# Shaping a minibinder against an HxlR-type helix-turn-helix protein

A tryptophan is the bulkiest landmark of this site, on an HTH hxlR-type domain-containing protein. The site also includes helices rich in methionine, leucine and isoleucine, scattered charges, and a loop bearing a proline and an aspartate. Our binder is a helical miniprotein of 72 residues.

Target sequence: MKLWSANVGQPVGMCPVRGVLDKISDKWSMLLVMTLATGPKRFNQLRRDVPDISQKMLTQTLRDLQRDGMVSRQVFDTKPPSVEYRLTPLGESIILPFGHLIAWANEHLPTIDQARTEFDKAA

Starting binder: SPSEEYDRALEEEIRSLEEQIERVRREFADIKENGDGGAADERRLEALLNELLYLLARLVVAQRERRRRRAQ

The two are predicted to dock like this:
């Protein structure tokens, strides 16, 4: 098996920037971050606000975002205790770059589709 | 005043985006409940998630502009 030679120019286990980009460009991560950018939310609010996300996926994605420092979980001293998720300052810092990339993609999708069609004809 | 008109237009844009987001969420739920799970339904559901992402991006930009205006 040819494991590492297929990734010429890529450090073994030493690509922290690519690892971060891979995680934050995941569909559920992007939807959750952009949803939390509109304000703090409880778990069940997130389940309602992000369609088709399973409870297992929501739990795992929130946990991953917390581990990366993008999301914080706050427990309020109520009865029963209430929990909110919110963006940290780090999580807030990526919102405008994400928004610009999303807007760019949405604006140029017809041009990209045309290019794909022309490429596929030539193949 | 021009400043007040700008802030009113900004609030209306935010309200409009929130309504559009809720319409997308409702259509998604309707397809999940009433659809047959075929390929056309799956393509529409994916398109709705992409539209939701775009609308959320626009809403966040508008909300940050409102926050900036209120801090002045």
């Amino acid at each position: 098996m040819k494991l590492w030679s297929a990734n010429v120019g890529q450090p073994v286990g030493m690509c922290p920037v690519r690892g971060v980009l891979d995680k934050i460009s995941d569909k559920w991560s992007m939807l959750l971050v952009m949803t939390l950018a509109t304000g703090p939310k409880r778990f069940n609010q997130l389940r309602r606000d992000v369609p088709d996300i399973s409870q297992k996926m929501l739990t795992q994605t929130l946990r991953d975002l917390q581990r990366d420092g993008m999301v914080s979980r706050q427990v309020f001293d109520t009865k029963p205790p209430s929990v909110e998720y919110r963006l940290t300052p780090l999580g807030e810092s990526i919102i405008l770059p994400f928004g610009h990339l999303i807007a760019w993609a949405n604006e140029h999708l017809p041009t990209i589709d045309q290019a794909r069609t022309e490429f596929d004809k030539a193949a | 005043s021009p400043s007040e008109e700008y802030d009113r237009a900004l609030e209306e844009e935010i309200r409009s985006l929130e309504e559009q987001i809720e319409r997308v969420r409702r259509e998604f739920a309707d397809i999940k409940e009433n659809g047959d799970g075929g390929a056309a339904d799956e393509r529409r559901l994916e398109a709705l998630l992409n539209e939701l992402l775009y609308l959320l991006a626009r809403l966040v930009v508008a909300q940050r502009e409102r926050r900036r205006r209120r801090a002045q």

Every structure and outcome here is a computed prediction, with no assay behind it. Each design makes substitutions in the binder and is compared with the running best, initially the starting sequence.

## E46P

Q: Glu46, in the binder's second helix, has no lasting contact with the target. Is predicted binding better after E46P, or not?

A: Not. It's worse. Proline makes no lasting contact either. It lacks the backbone NH that helical hydrogen bonding needs, so it probably disturbs the helix.

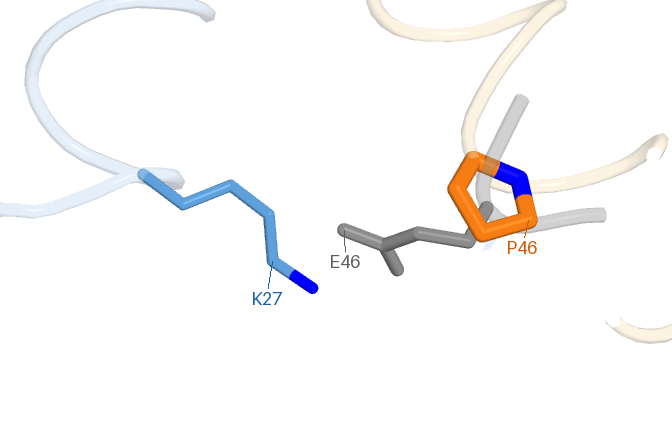
E46P near target Lys27, with the old side chain gray, the new one orange and target residues blue. In every panel, a dashed line is a polar contact in that particular model; the text counts only contacts that most of the models share.

## F28L+V60I

Q: Binder Phe28, in the first helix, rests on target Pro51 and Asp52. Binder Val60, in the second, meets target Ala37 and Ile95. Is F28L+V60I predicted to bind better or worse than the running best?

A: Worse; predicted binding drops. Leu28 keeps only Pro51, while Ile60 adds target Met34. Binder Ala29 reaches Pro51, but binder Leu49 and Leu52 lose it. Looser packing around the proline may be responsible, though we cannot separate the substitutions.

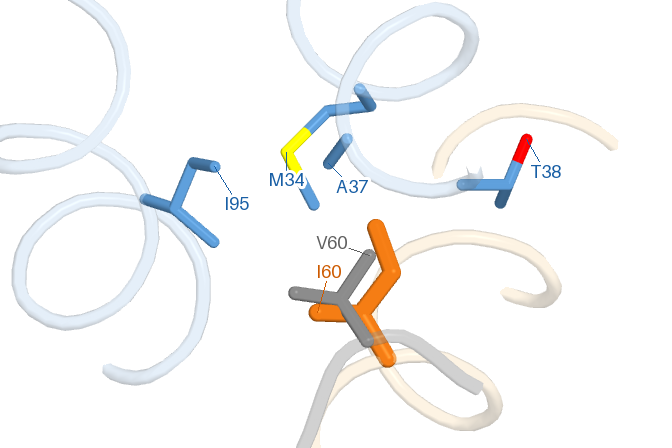
V60I among target Met34, Ala37, Thr38 and Ile95.

## L52F

Q: Binder Leu52 lies against target Leu31 and Pro51. Does L52F reduce the modelled hold on the target?

A: No, the modelled hold is essentially unaffected, and we keep leucine. Phenylalanine meets the same partners, suggesting room for a larger hydrophobic group but no reward for it.

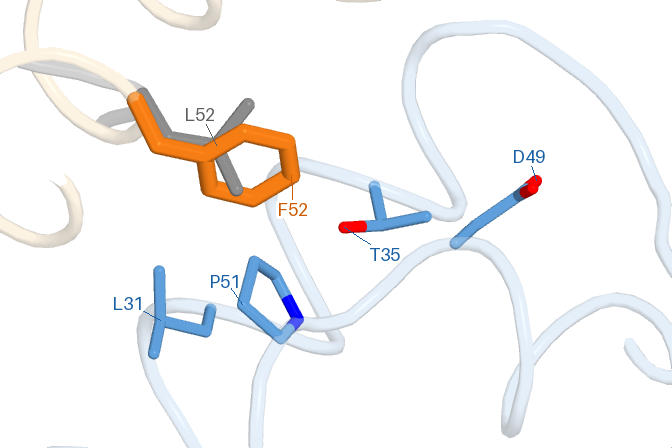
L52F beside target Leu31 and Pro51.

## L49E+R64K

Q: Binder Leu49 touches target Pro51. Binder Arg64 forms a salt bridge and a backbone hydrogen bond with target Glu92, and leans on Ile95. True or false: L49E+R64K makes a weaker predicted binder.

A: True, it is predicted to be weaker. Glu49 pairs with target Lys27 but sits near the equally negative Asp52. Lys64 only grazes Glu92, and binder Leu52 loses target Leu31. Lysine keeps arginine's charge without its reach or broad hydrogen-bonding group, so either substitution could contribute.

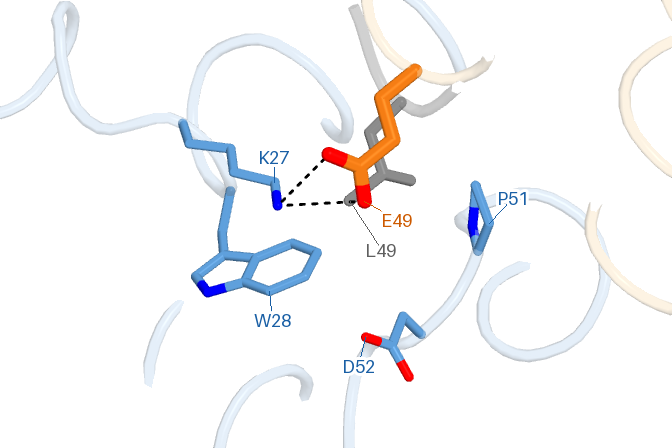
L49E with target Lys27, Trp28, Pro51 and Asp52.

## R25N

Q: Binder Arg25, in the first helix, lies against target Asp49, forms a salt bridge with it and hydrogen-bonds to its backbone. If we introduce R25N, what happens to predicted binding?

A: Predicted binding decreases sharply, and the binder can no longer be placed reliably. Asparagine is polar but short and neutral, so it presumably cannot replace arginine's grip on the aspartate.

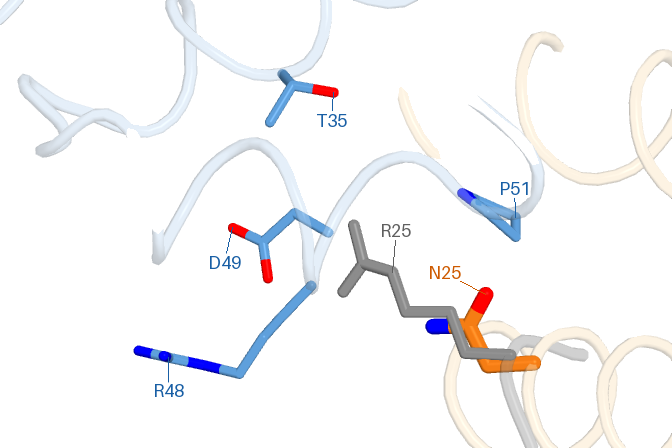
R25N near target Arg48, Asp49 and Pro51.

## F28K+L56N

Q: Binder Phe28 covers target Pro51 and Asp52, and binder Leu56, midway along the second helix, meets target Met34. Should F28K+L56N be considered a predicted gain-of-binding variant?

A: No, it loses a great deal of predicted binding, and no trustworthy arrangement emerges. Both substitutions put polar groups where hydrophobic ones sat. Burying them is probably costly, but their individual shares are unknown.

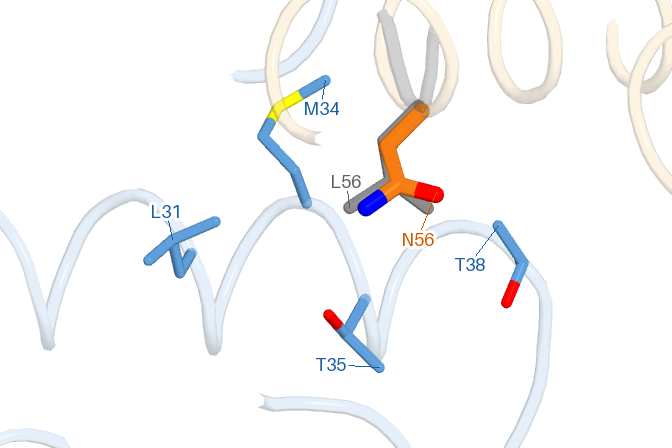
L56N, laid onto the earlier design's pose, with target Leu31, Met34, Thr35 and Thr38.

## R25L+R64Y

Q: Binder Arg25 and Arg64 pair with target Asp49 and Glu92, respectively. Is predicted binding better after R25L+R64Y, or not?

A: Not. It's far worse, and the binder's placement becomes uncertain. Neither leucine nor tyrosine can form those salt bridges. Given R25N, losing Arg25 might suffice, so we learn little about tyrosine at 64.

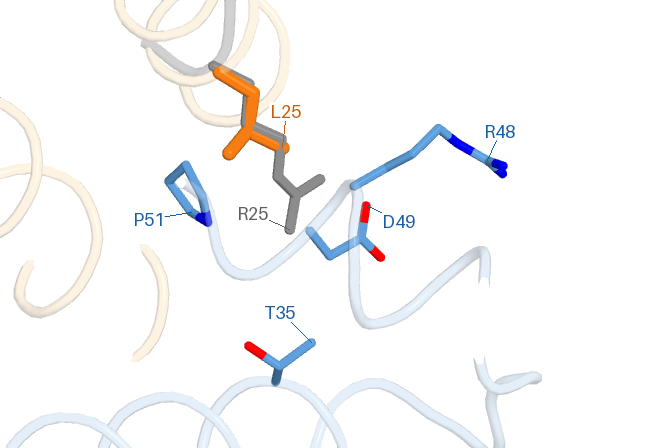
R25L near target Arg48, Asp49 and Pro51.

## L53W

Q: Binder Leu53, in the second helix, nestles among target Met30, Leu31, Met34 and Ile102. Is L53W predicted to bind better or worse than the running best?

A: Worse; predicted binding drops. Tryptophan keeps those partners and adds target Phe98, so the contacts alone don't explain the loss. Its rigid rings may fit this hydrophobic patch awkwardly.

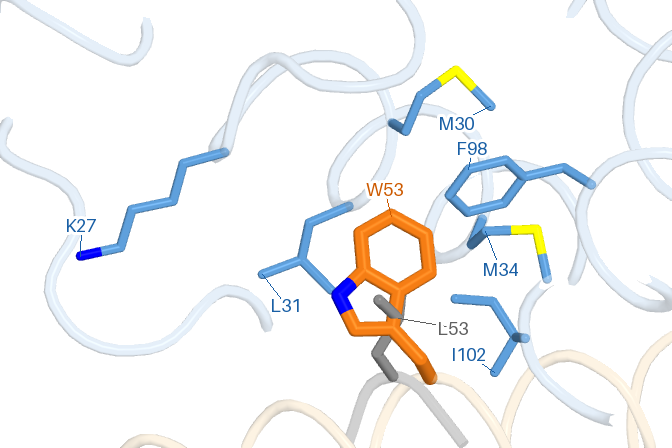
L53W among target Met30, Leu31, Met34, Phe98 and Ile102.

## E46Q

Q: Binder Glu46 still has no regular partner on the target. Does E46Q reduce the modelled hold?

A: No, the modelled hold is about the same, and glutamate stays. Glutamine just brushes target Lys27. The charge seems dispensable here, which fits the idea that proline's trouble lies in the backbone.

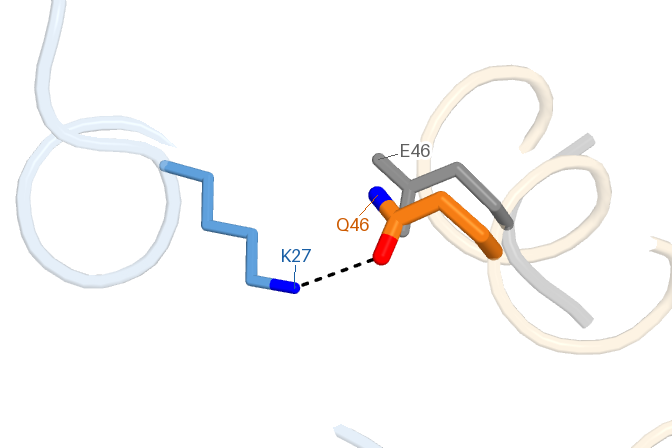
E46Q near target Lys27.

## R64E

Q: Binder Arg64 bonds with target Glu92 and touches Ile95. True or false: R64E makes a weaker predicted binder.

A: True, predicted binding weakens. Glu64 gives up those contacts and meets target Leu96 instead, while binder Glu22 ends up near target Asp49, another negative charge. Reversing a charge that faces a glutamate probably accounts for the loss.

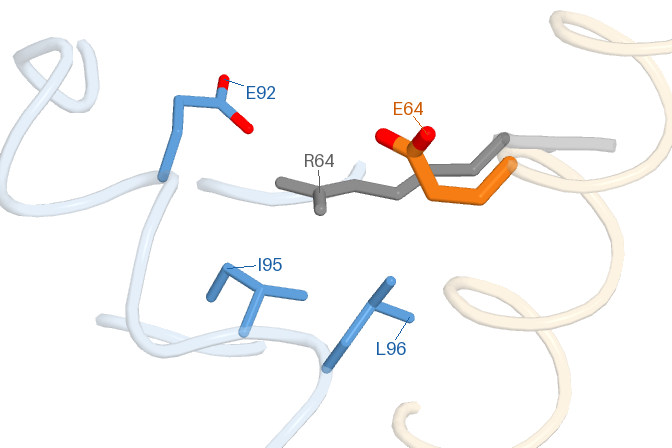
R64E with target Glu92, Ile95 and Leu96.

## R25Y+E46I

Q: Binder Arg25 grips target Asp49, while binder Glu46 has no consistent partner. If we introduce R25Y+E46I, what happens to predicted binding?

A: Predicted binding decreases steeply, leaving no dependable model of the complex. Tyrosine can donate a hydrogen bond but has no positive charge. That fits the earlier losses at 25, although Ile46 may contribute.

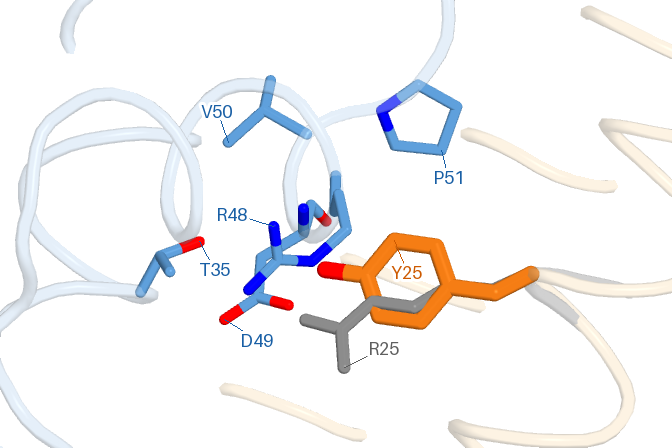
R25Y, laid onto the earlier design's pose, near target Arg48, Asp49 and Pro51.

## L45K+Q63L

Q: In the binder's second helix, Leu45 has no lasting target contact and Gln63 touches target Thr38. Should L45K+Q63L be considered a predicted gain-of-binding variant?

A: Yes, it gains predicted binding and becomes the running best. Lys45 lightly touches target Asp52, whose salt bridge with binder Lys32 disappears. Leu63 still meets Thr38. Lysine may suit the acidic loop, and leucine the threonine's methyl group, but neither can take the credit alone.

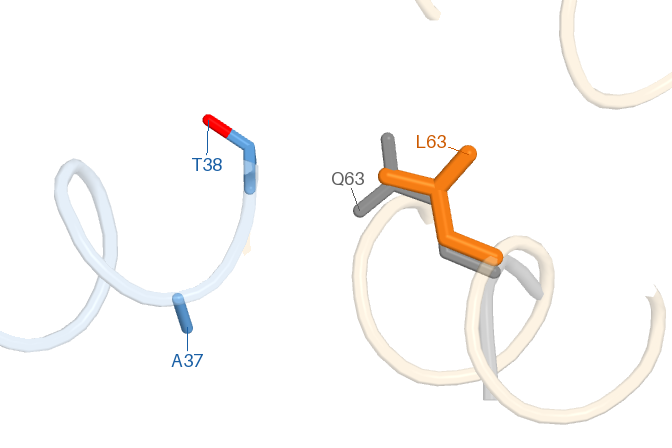
Q63L beside target Ala37 and Thr38.

## L49W

Q: On this new background, binder Leu49 rests against target Pro51. Is predicted binding better after L49W, or not?

A: Not. It's worse. Trp49 touches target Lys27 instead of Pro51, and binder Val60 loses target Ile95, although binder Lys45 gains a salt bridge with target Asp52. The large side chain probably cannot take leucine's place beside the proline.

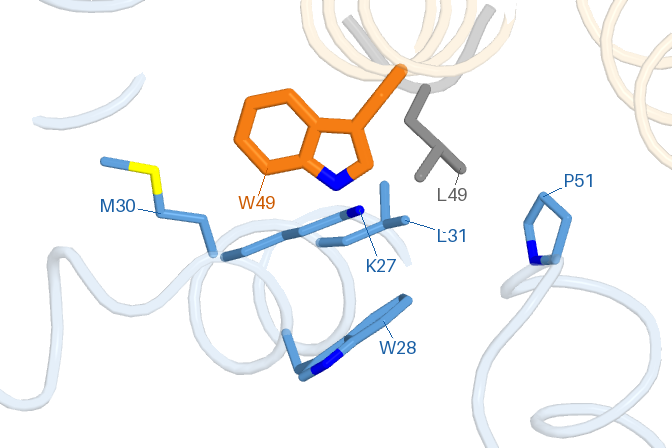
L49W with target Lys27, Trp28 and Pro51.

## V61I

Q: Binder Val61, toward the end of the second helix, makes no sustained target contact. Is V61I predicted to bind better or worse than the running best?

A: Better; predicted binding improves, and V61I joins L45K+Q63L in the running best. Ile61 reaches target Gly99 and His100. Glycine has no side chain, so it plausibly leaves a hollow that isoleucine's extra carbon helps fill.

Other contacts shift too. Binder Ala57 gains target Gly99, and binder Lys45 bridges to target Asp52. Binder Arg64 moves its hydrogen bond from the backbone of target Glu92 to that of Ala37. Binder Leu53 and Leu56 lose target Met34 and Thr35, respectively.

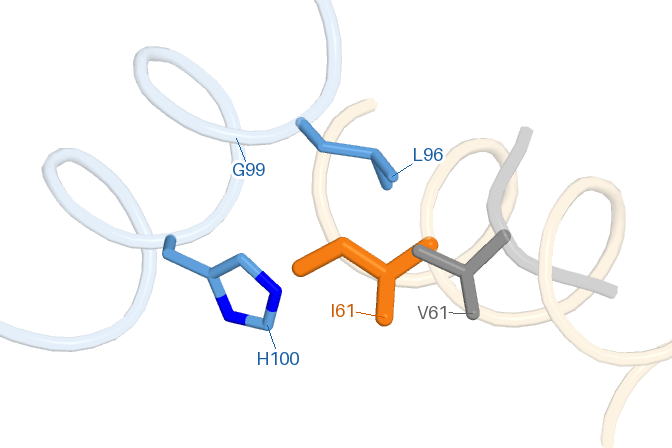
V61I beside target Leu96, Gly99 and His100.

## L53W with Lys45, Ile61 and Leu63

Q: Binder Leu53 now touches target Met30, Leu31 and Ile102. Does L53W reduce the modelled hold in this setting?

A: Yes, the modelled hold is reduced. Tryptophan loses Met30 but adds target Lys27, Met34 and Phe98. Binder Tyr54, Ala57 and Ile61 lose target Ala103, Gly99 and His100, respectively. As before, the rings may fit poorly, here apparently unseating their neighbours.

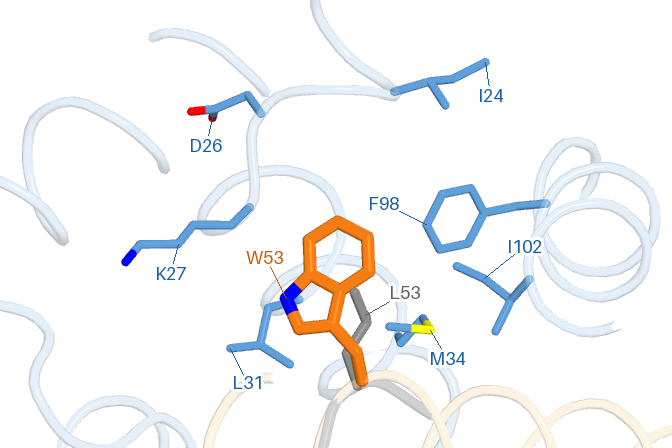
L53W among target Lys27, Leu31, Met34, Phe98 and Ile102.

## R25F

Q: Binder Arg25 retains its salt bridge and backbone hydrogen bond with target Asp49. True or false: R25F makes a weaker predicted binder.

A: True, it is predicted to be much weaker. Phe25 lies against target Asp49 and Pro51 but forms neither bond, and binder Phe28 loses target Asp52. Covering the aspartate is apparently no replacement for pairing with it.

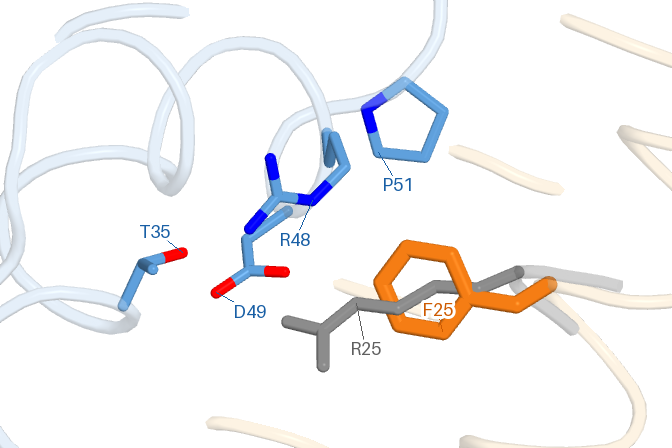
R25F near target Arg48, Asp49 and Pro51.

## L49R

Q: Binder Leu49 now sits against target Trp28 and Pro51. If we introduce L49R, what happens to predicted binding?

A: Predicted binding decreases. Arg49 touches target Trp28 and Leu31 and forms a salt bridge with Asp52, but it leaves Pro51 and approaches the positive Lys27. Binder Arg64 also loses its hydrogen bond to target Ala37. With opposite charges flanking position 49, either charge there probably meets some repulsion.

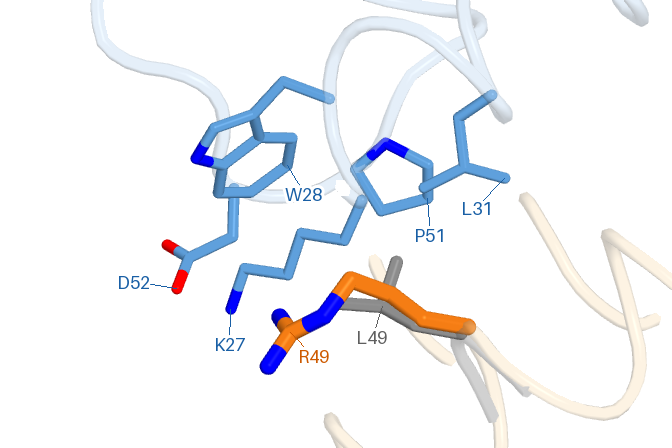
L49R with target Lys27, Trp28, Leu31, Pro51 and Asp52.

## L53R+V60I

Q: Binder Leu53 contacts target Met30, Leu31 and Ile102, and binder Val60 contacts target Met34, Ala37 and Ile95. Should L53R+V60I be considered a predicted gain-of-binding variant?

A: No, the predicted loss is large, and the binder finds no convincing position. Burying arginine's charge in a hydrophobic patch is the likelier cause, but V60I is never tested alone.

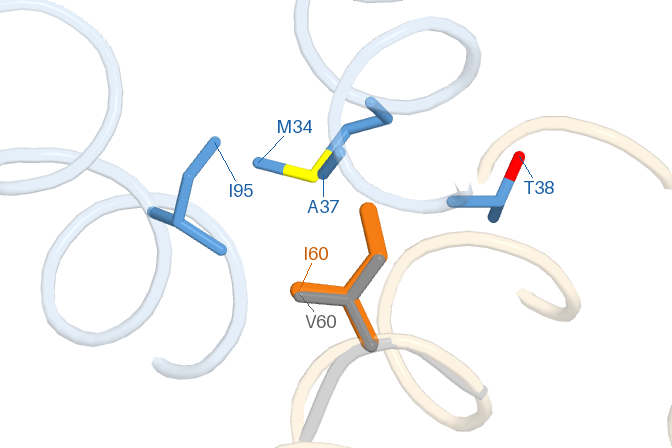
V60I, laid onto the earlier design's pose, with target Met34, Ala37, Thr38 and Ile95.

## L45K+V61I+Q63L: what the target wants

The overall best carries L45K+V61I+Q63L. It is predicted to bind far better than the start, with a confidently modelled interface.

Final binder: SPSEEYDRALEEEIRSLEEQIERVRREFADIKENGDGGAADERRKEALLNELLYLLARLVIALRERRRRRAQ

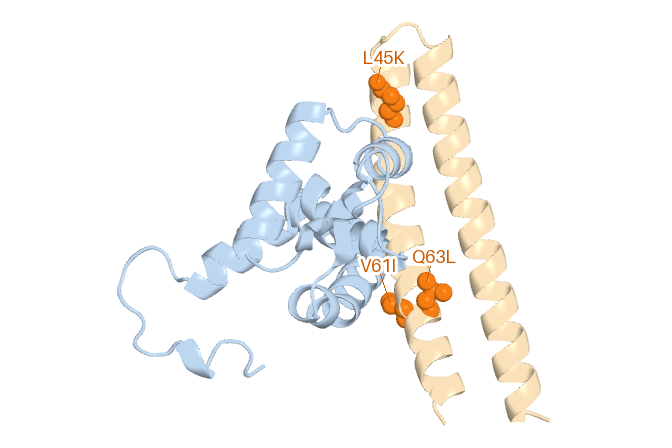
The final complex, with the target pale blue, the binder pale orange and the side chains that differ from the start as orange spheres.

The predictions favor a hydrophobic interface flanked by arginines. Binder Arg25, paired with target Asp49, is especially sensitive: every design that replaces it fares far worse. Binder Arg64 is also preferred, facing target Glu92.

Between them, the models favor moderately sized hydrophobic side chains: binder Leu49 against target Trp28 and Pro51, Leu53 against Met30, Leu31 and Ile102, and Ile61 against Gly99 and His100. Binder position 52 accepts leucine or phenylalanine. Binder Phe28, Leu56 and Val60 are worth retaining, though they change only in combinations, and Lys45 and Leu63 are supported only as a pair. Binder Glu46 ends up bridging to target Lys27, although glutamine serves about as well on the starting background.

The predictions argue against proline at binder position 46, tryptophan at 49 or 53, glutamate at 64, and charged or polar groups in the hydrophobic centre. An added contact or salt bridge is no guarantee of better predicted binding when it displaces packing that already fits.